Substitutions in a nanobody against a histidine kinase

The target was a histidine kinase from Hyphomicrobiales, possibly a single domain of the protein. Its site was a mostly helical surface where charged and hydrophobic side chains lay together.

Target sequence: MIEPDRVEHAPPTSAPDVSKSGELISVPERDLLCALSYVHLACGQSAQSLALLRIAAREHSQDVDLLRILAYTLISEGLGDEALDVLDRLDVLDAQPSSRVPLTLLRSHALRQAGRMTEAREVFQRYVSLRGSAALVNQQ

Starting nanobody (VHH): QLQLVESGGGLVQAGGSLRLSCTASGSTGRAGWFRQGPGKEREFVAYISSSGSSTYYADSVKGRFTISRDNAKNTLYLQMNSLKSEDTAVYYCAAVRSVASAERVWGKGTRVTVSS

Co-folded model of the target and the binder:
């Protein structure tokens, strides 16, 4: 048996070939990492979720959906200063009007974790105002 | 009250370069450039943090465009090199003040046309 079919010699399907593409993570691999991060969050394992999200975000730094999950997960880990940096990017990148209310709430939590309590209260009051205005408009 | 005015747009040949400026009426925080091509939705081009220490680019412009800022002049820049016809668009700057508000302020835009 000179050469087996070399099934165990196949490159790992989860490992990107950096030398060929210049990208560390393909889009399907990013999607898999996102799905695993959701599973870890559902199981209360936010540290594992964060590790996977950081890997995915390295190659896909403008992906708004990925950045929203990253911000949430950073807050779950108590990393408010880092979450504020991600939220700052989302304030410029995320054009969806429906994102304003939830992102404002996330910012209030991140500010509280960063010890910026006056700003956290101001941002929370804005969240309440935005939520109330959206409800009033929808009831018309 | 914050106002943003873009300048530096114009007609340029493919492969050429152009530098856009965005002058603000006061201090800005995090900011960016967007563009809207004919018949297309507005799309992200580049981001810069309040200090200028962090930048991010759309994949379509990485390696060709450079965002920068001069906070002493309240001015943002977009250096566009190796221009392609696909870069033809109205370019808008956007900024968010550094206070605890997430309200984005837009400029009126400057037109860039890349001819073959």
């Amino acid at each position: 048996m000179i050469e087996p079919d070399r099934v165990e010699h196949a490159p790992p399907t989860s490992a990107p070939d950096v030398s060929k593409s210049g990208e560390l993570i393909s889009v399907p691999e990013r999607d898999l990492l996102c799905a695993l991060s959701y599973v870890h969050l559902a199981c209360g394992q936010s540290a594992q979720s964060l590790a996977l999200l950081r890997i995915a975000a390295r190659e896909h730094s403008q992906d708004v959906d990925l950045l929203r999950i990253l911000a949430y997960t950073l807050i779950s880990e108590g990393l408010g200063d880092e979450a504020l940096d991600v939220l700052d990017r989302l304030d410029v990148l995320d054009a969806q009007p429906s994102s304003r209310v939830p992102l404002t709430l996330l910012r209030s939590h991140a500010l509280r974790q960063a010890g910026r309590m006056t700003e956290a209260r101001e941002v929370f009051q804005r969240y309440v105002s935005l939520r109330g205005s959206a409800a009033l408009v929808n009831q018309q | 009250q914050l106002q943003l005015v873009e300048s530096g747009g114009g007609l340029v040949q493919a492969g050429g370069s152009l530098r856009l400026s965005c002058t603000a009426s006061g201090s800005t925080g995090r900011a960016g450039w967007f563009r809207q091509g004919p018949g297309k939705e507005r799309e992200f081009v580049a981001y810069i943090s309040s200090s200028g220490s962090s930048t991010y680019y759309a994949d379509s412009v990485k390696g060709r465009f450079t965002i920068s800022r001069d906070n002493a002049k309240n001015t943002l820049y977009l250096q566009m090199n190796s221009l392609k016809s696909e870069d033809t668009a109205v370019y808008y700057c956007a900024a968010v003040r550094s206070v605890a508000s997430a309200e984005r302020v837009w400029g009126k835009g400057t037109r860039v046309t890349v001819s073959s």

All structures and outcomes here were computed, and none was tested experimentally. Numbering runs sequentially along each chain rather than following an antibody scheme.

At the start, binder residues R30, F34, Y47 and R104 surrounded target V92. Binder R30 also formed salt bridges with target D88 and D91, while binder F44 lay against target Q62 and L93. Each variant was made from, and compared with, the best design so far, called the reference.

The first variant, Y56W with E103W, was predicted to bind much more weakly. Binder Y56, beside CDR2, had rested against target S61 and R89, while E103 in CDR3 had grazed target R126. The bulky tryptophans may have fitted poorly, but the variant could not be placed reliably on the target.

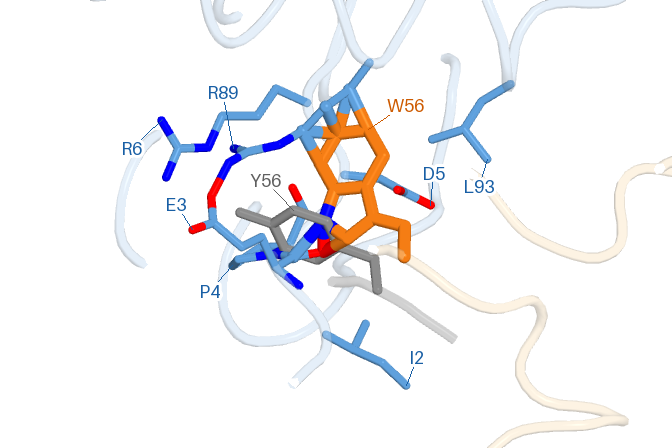
Y56W near target R89 and L93, with the old side chain gray, the new one orange and target residues blue. Each close-up shows one of several predicted models, with close polar atoms joined by dashes; only those that persist from model to model count as bonds in the text.

Y56N, V96R and R104Q together greatly reduced predicted binding. Binder V96 had touched target D91, and binder R104 had hydrogen-bonded to the backbone of target V92 while contacting V92 and A95. No dependable pose emerged, and the lost ring, the new arginine and the shorter glutamine were all possible causes.

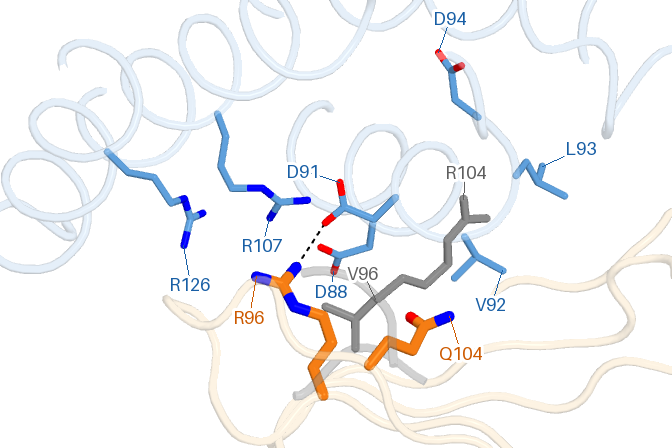
R104Q and V96R with target residues including D91 and V92.

With Y47N and R104E, predicted affinity was far lower. Binder Y47, in the framework, had spread across target D88, R89 and V92. The new arrangement was uncertain, but asparagine offers less packing surface, and glutamate may have been repelled by the site's aspartates.

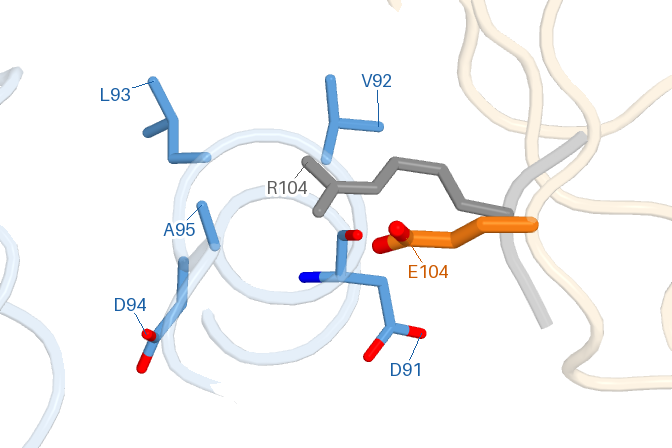
R104E laid onto the reference pose, beside target D91 through A95.

Predicted binding also fell sharply for Y56R with R104A, leaving no trustworthy pose. Arginine at binder position 56 may have repelled target R89, and alanine at 104 could not supply the side-chain hydrogen bond to target V92.

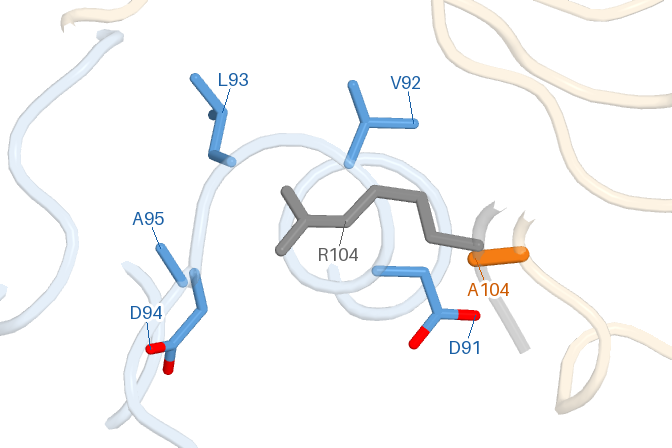
R104A laid onto the reference pose, beside target D91 through A95.

The pair A31F and S101W gave much lower predicted affinity. Binder A31 had just reached target V92, and binder S101 had brushed target R126. Large rings may have lacked room where these small residues sat, although the modelled complex was too uncertain to show it.

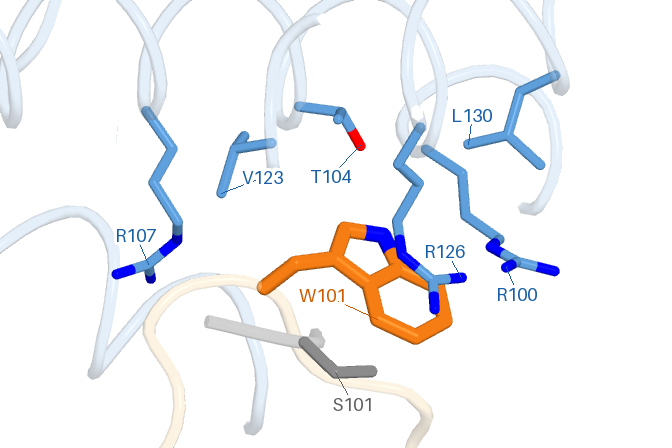
S101W laid onto the reference pose, with target residues including V123 and R126.

G29S with S54I improved predicted binding, and this variant became the reference. Binder position 29, in CDR1, made no consistent target contact before or after, while I54 in CDR2 gained only a glancing contact with target D85. These contacts did not explain the gain.

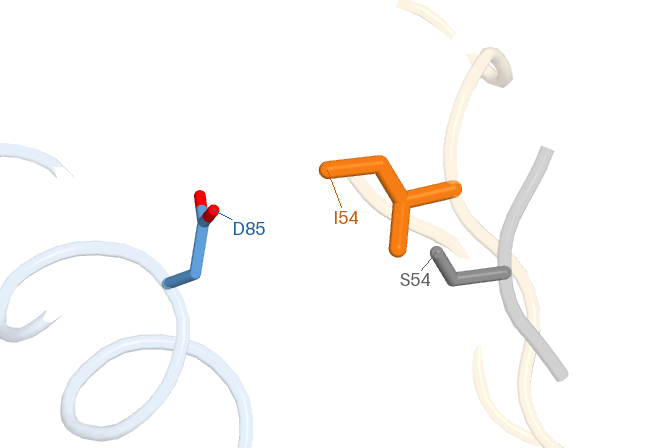
S54I beside target D85.

On this background, A31V and A102H were predicted to weaken binding greatly. Binder A102 had lightly touched target D91 and R100. Both substitutions enlarged an alanine close to the target, so crowding was plausible, but there was no reliable pose to confirm it.

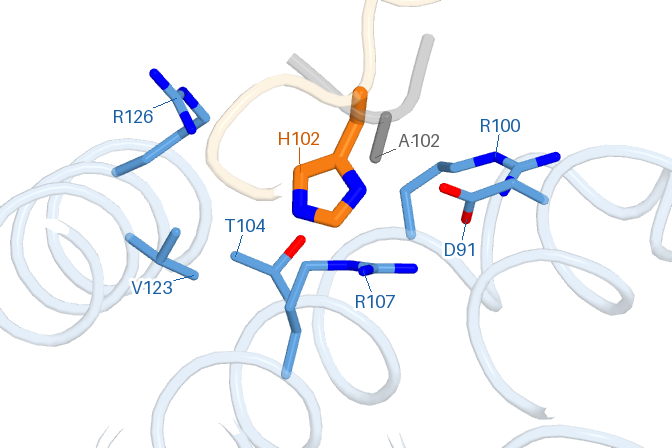
A102H with target residues including D91 and R100.

R30N with A100Q lowered predicted affinity steeply. Binder A100 had skimmed target E122, V123 and R126. The new contacts were unresolved, but a short, neutral asparagine could not reproduce the arginine's salt bridges to target D88 and D91, a likely cost.

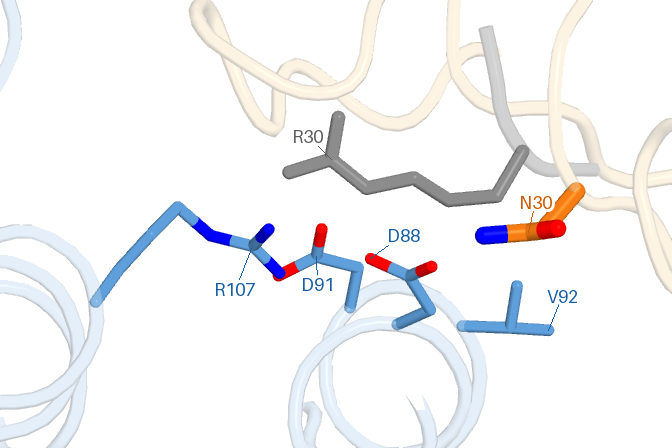
R30N with target D88, D91, V92 and R107.

The combination A31Y, A100Y and S101M was predicted to bind far more weakly. Binder S101 had no lasting target contact in this reference, and both alanines made only marginal ones. With three residues enlarged and no credible placement, the loss could not be assigned to any one.

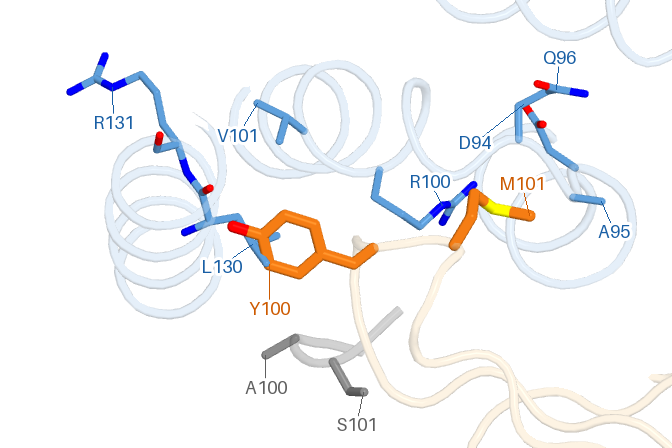
A100Y and S101M laid onto the reference pose, with target residues including R100 and L130.

For R30Y, A100Q and R104I, predicted binding was greatly reduced. Both binder arginines around target V92 were gone, and the pose became uncertain. Tyrosine and isoleucine can pack against valine, so the missing charges and hydrogen bonding may have mattered more.

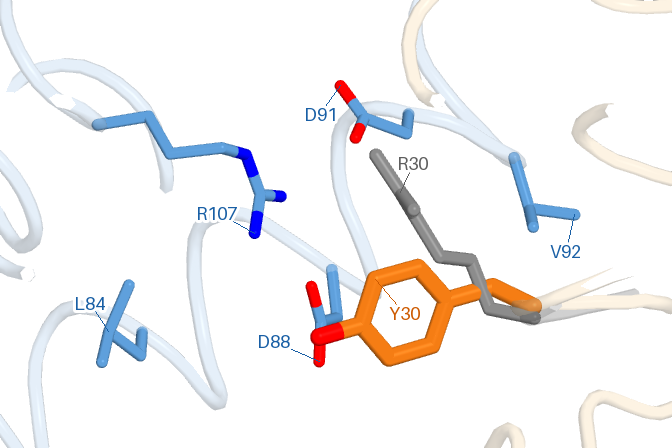
R30Y laid onto the reference pose, with target residues including D88, D91 and V92.

S49N with A100T raised predicted affinity, and both were carried forward. Binder T100 settled against target E119, E122 and V123 and hydrogen-bonded to E122, although binder V96 loosened from target D91. Threonine offers a hydroxyl for a carboxylate and a methyl for packing, which probably suited this patch. Binder position 49 had no stable contact in either form, but an indirect contribution remained possible.

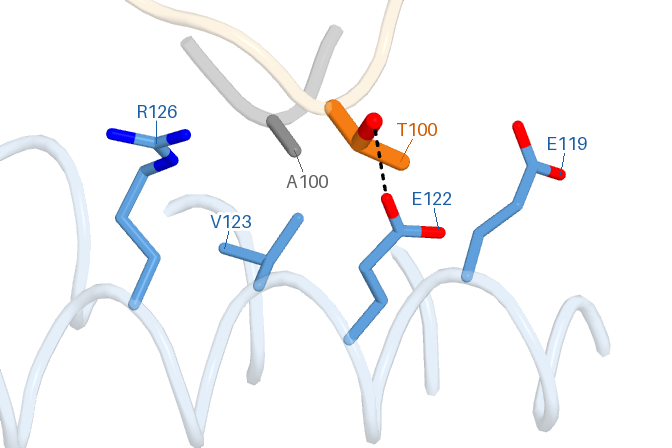
A100T with target E119, E122, V123 and R126.

Next, R30N, Y56W and R104V made predicted binding much weaker, with no convincing pose. Binder Y56 had by now formed a hydrogen bond to target R89. All three substitutions therefore replaced residues with polar interactions, and any could have contributed.

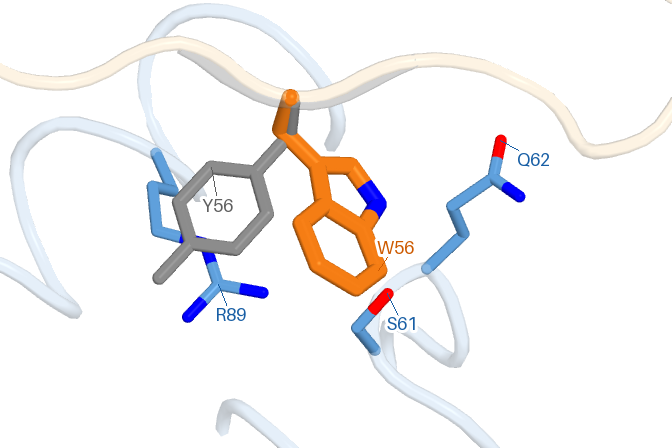
Y56W laid onto the reference pose, with target S61, Q62 and R89.

Predicted affinity was far lower with A31Y and Y47E. The complex could not be modelled confidently, but swapping binder Y47 for glutamate removed a packing ring and may have set a negative charge against target D88. Binder Y31 may also have crowded target V92.

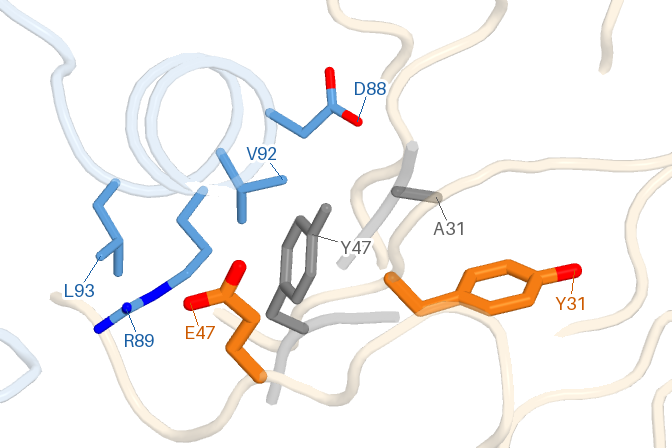
Y47E and A31Y with target D88, R89, V92 and L93.

The variant carrying V96I, V99S and A102T was predicted to bind more tightly and became the reference. The longer binder I96 restored packing against target D91. Binder S99 hydrogen-bonded to target E119, which valine had only brushed. Binder T102 added contact with target D91 and kept the backbone hydrogen bond to target R100. Each CDR3 change plausibly helped, though none was tested alone.

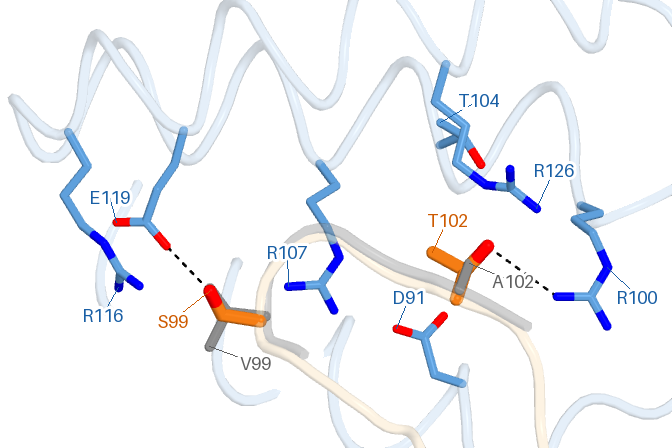
A102T and V99S with target residues including D91, R100 and E119.

A31Y, S99F and T102L sharply reduced predicted binding and left the placement in doubt. Phenylalanine lacked the hydroxyl that binder S99 could offer target E119, while tyrosine and leucine may have been too large beside target V92 and D91, respectively.

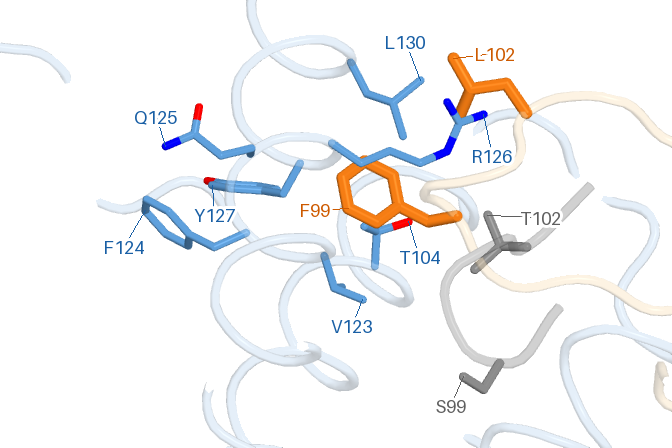
S99F and T102L laid onto the reference pose, with target residues including V123 and R126.

With I96T and T100A, the nanobody was predicted to bind much more weakly. Binder T96 scarcely reached target D91, and binder A100 lost the close packing and the hydrogen bond to target E122. Hydrogen bonds from binder Y56 and T102 also disappeared, although binder R104 gained contact with target D91. Trimming these side chains seemed to loosen the wider interface.

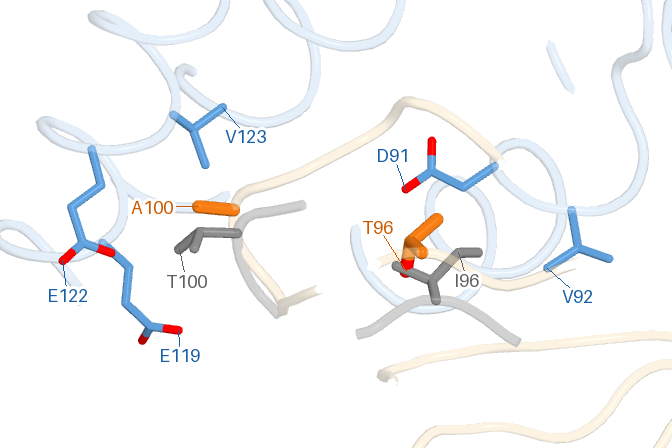
T100A and I96T with target D91, V92, E119, E122 and V123.

I54S, T100G and T102A gave far lower predicted affinity. Binder S54 lost touch with target D85, G100 traded threonine's contacts for a backbone hydrogen bond to target R126, and binder A102 merely grazed that arginine. Binder Y56 and S99 lost their hydrogen bonds too, suggesting that the smaller residues held the binder less snugly.

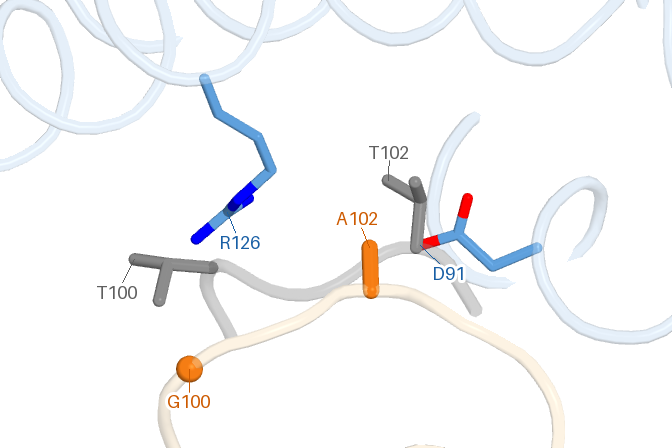
T100G and T102A with target D91 and R126, the reference binder laid onto the new pose.

R30Q with R104M greatly reduced predicted binding. The nanobody adopted a different pose, with its Q30 hydrogen-bonded to the backbone of target C34 and touching target Y38, and its M104 against target Y38, L41 and A42. This suggested that one or both arginines had helped anchor it at the original site.

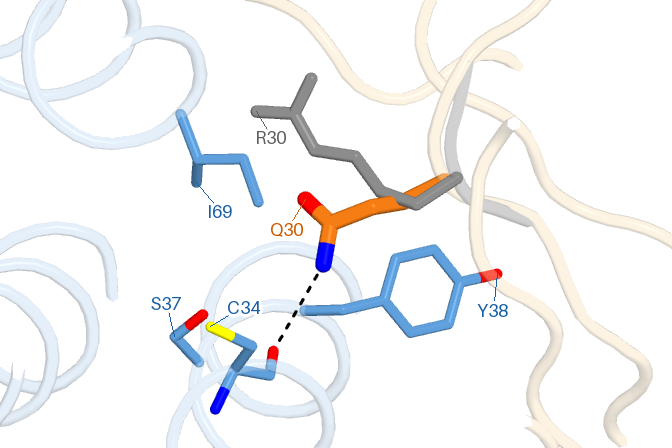
R30Q with target C34, S37, Y38 and I69, the reference binder laid onto the new pose.

The best design overall carried G29S, S49N, S54I, V96I, V99S, A100T and A102T. It was predicted to bind far more tightly than the starting nanobody, with moderate confidence in its modelled interface.

Final sequence: QLQLVESGGGLVQAGGSLRLSCTASGSTSRAGWFRQGPGKEREFVAYINSSGSITYYADSVKGRFTISRDNAKNTLYLQMNSLKSEDTAVYYCAAIRSSTSTERVWGKGTRVTVSS

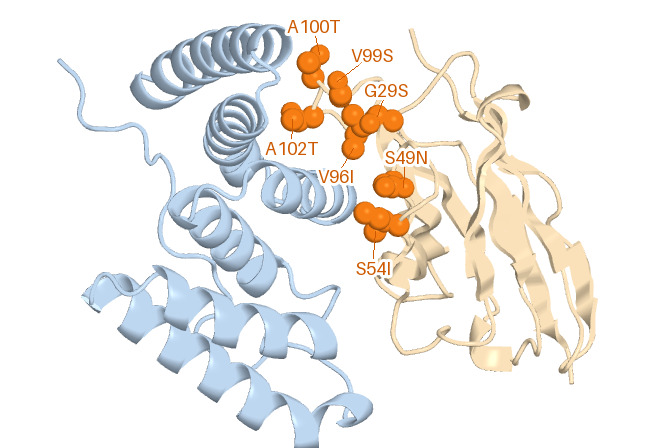
The final complex, with the target pale blue, the binder pale orange and side chains that differ from the start as orange spheres.

For this target, the predictions favored a binder that kept R30 paired with target D88 and D91, and R104 hydrogen-bonded to the backbone of target V92. Aromatic binder residues supplied packing: F34 and Y47 against target V92, F44 against target L93, and Y56 against target R89, though the two phenylalanines were never varied. In CDR3, the favored side chains were modest in size, with isoleucine at 96 and threonine at 102 against target D91, and serine at 99 and threonine at 100 hydrogen-bonding to target E119 and E122.

The predictions disfavored variants that replaced the two arginines or the two tyrosines, enlarged binder A31, put bulky residues at binder positions 99 to 102, or shrank T100. Because every variant combined substitutions, these preferences were better supported for the combinations than for any single position.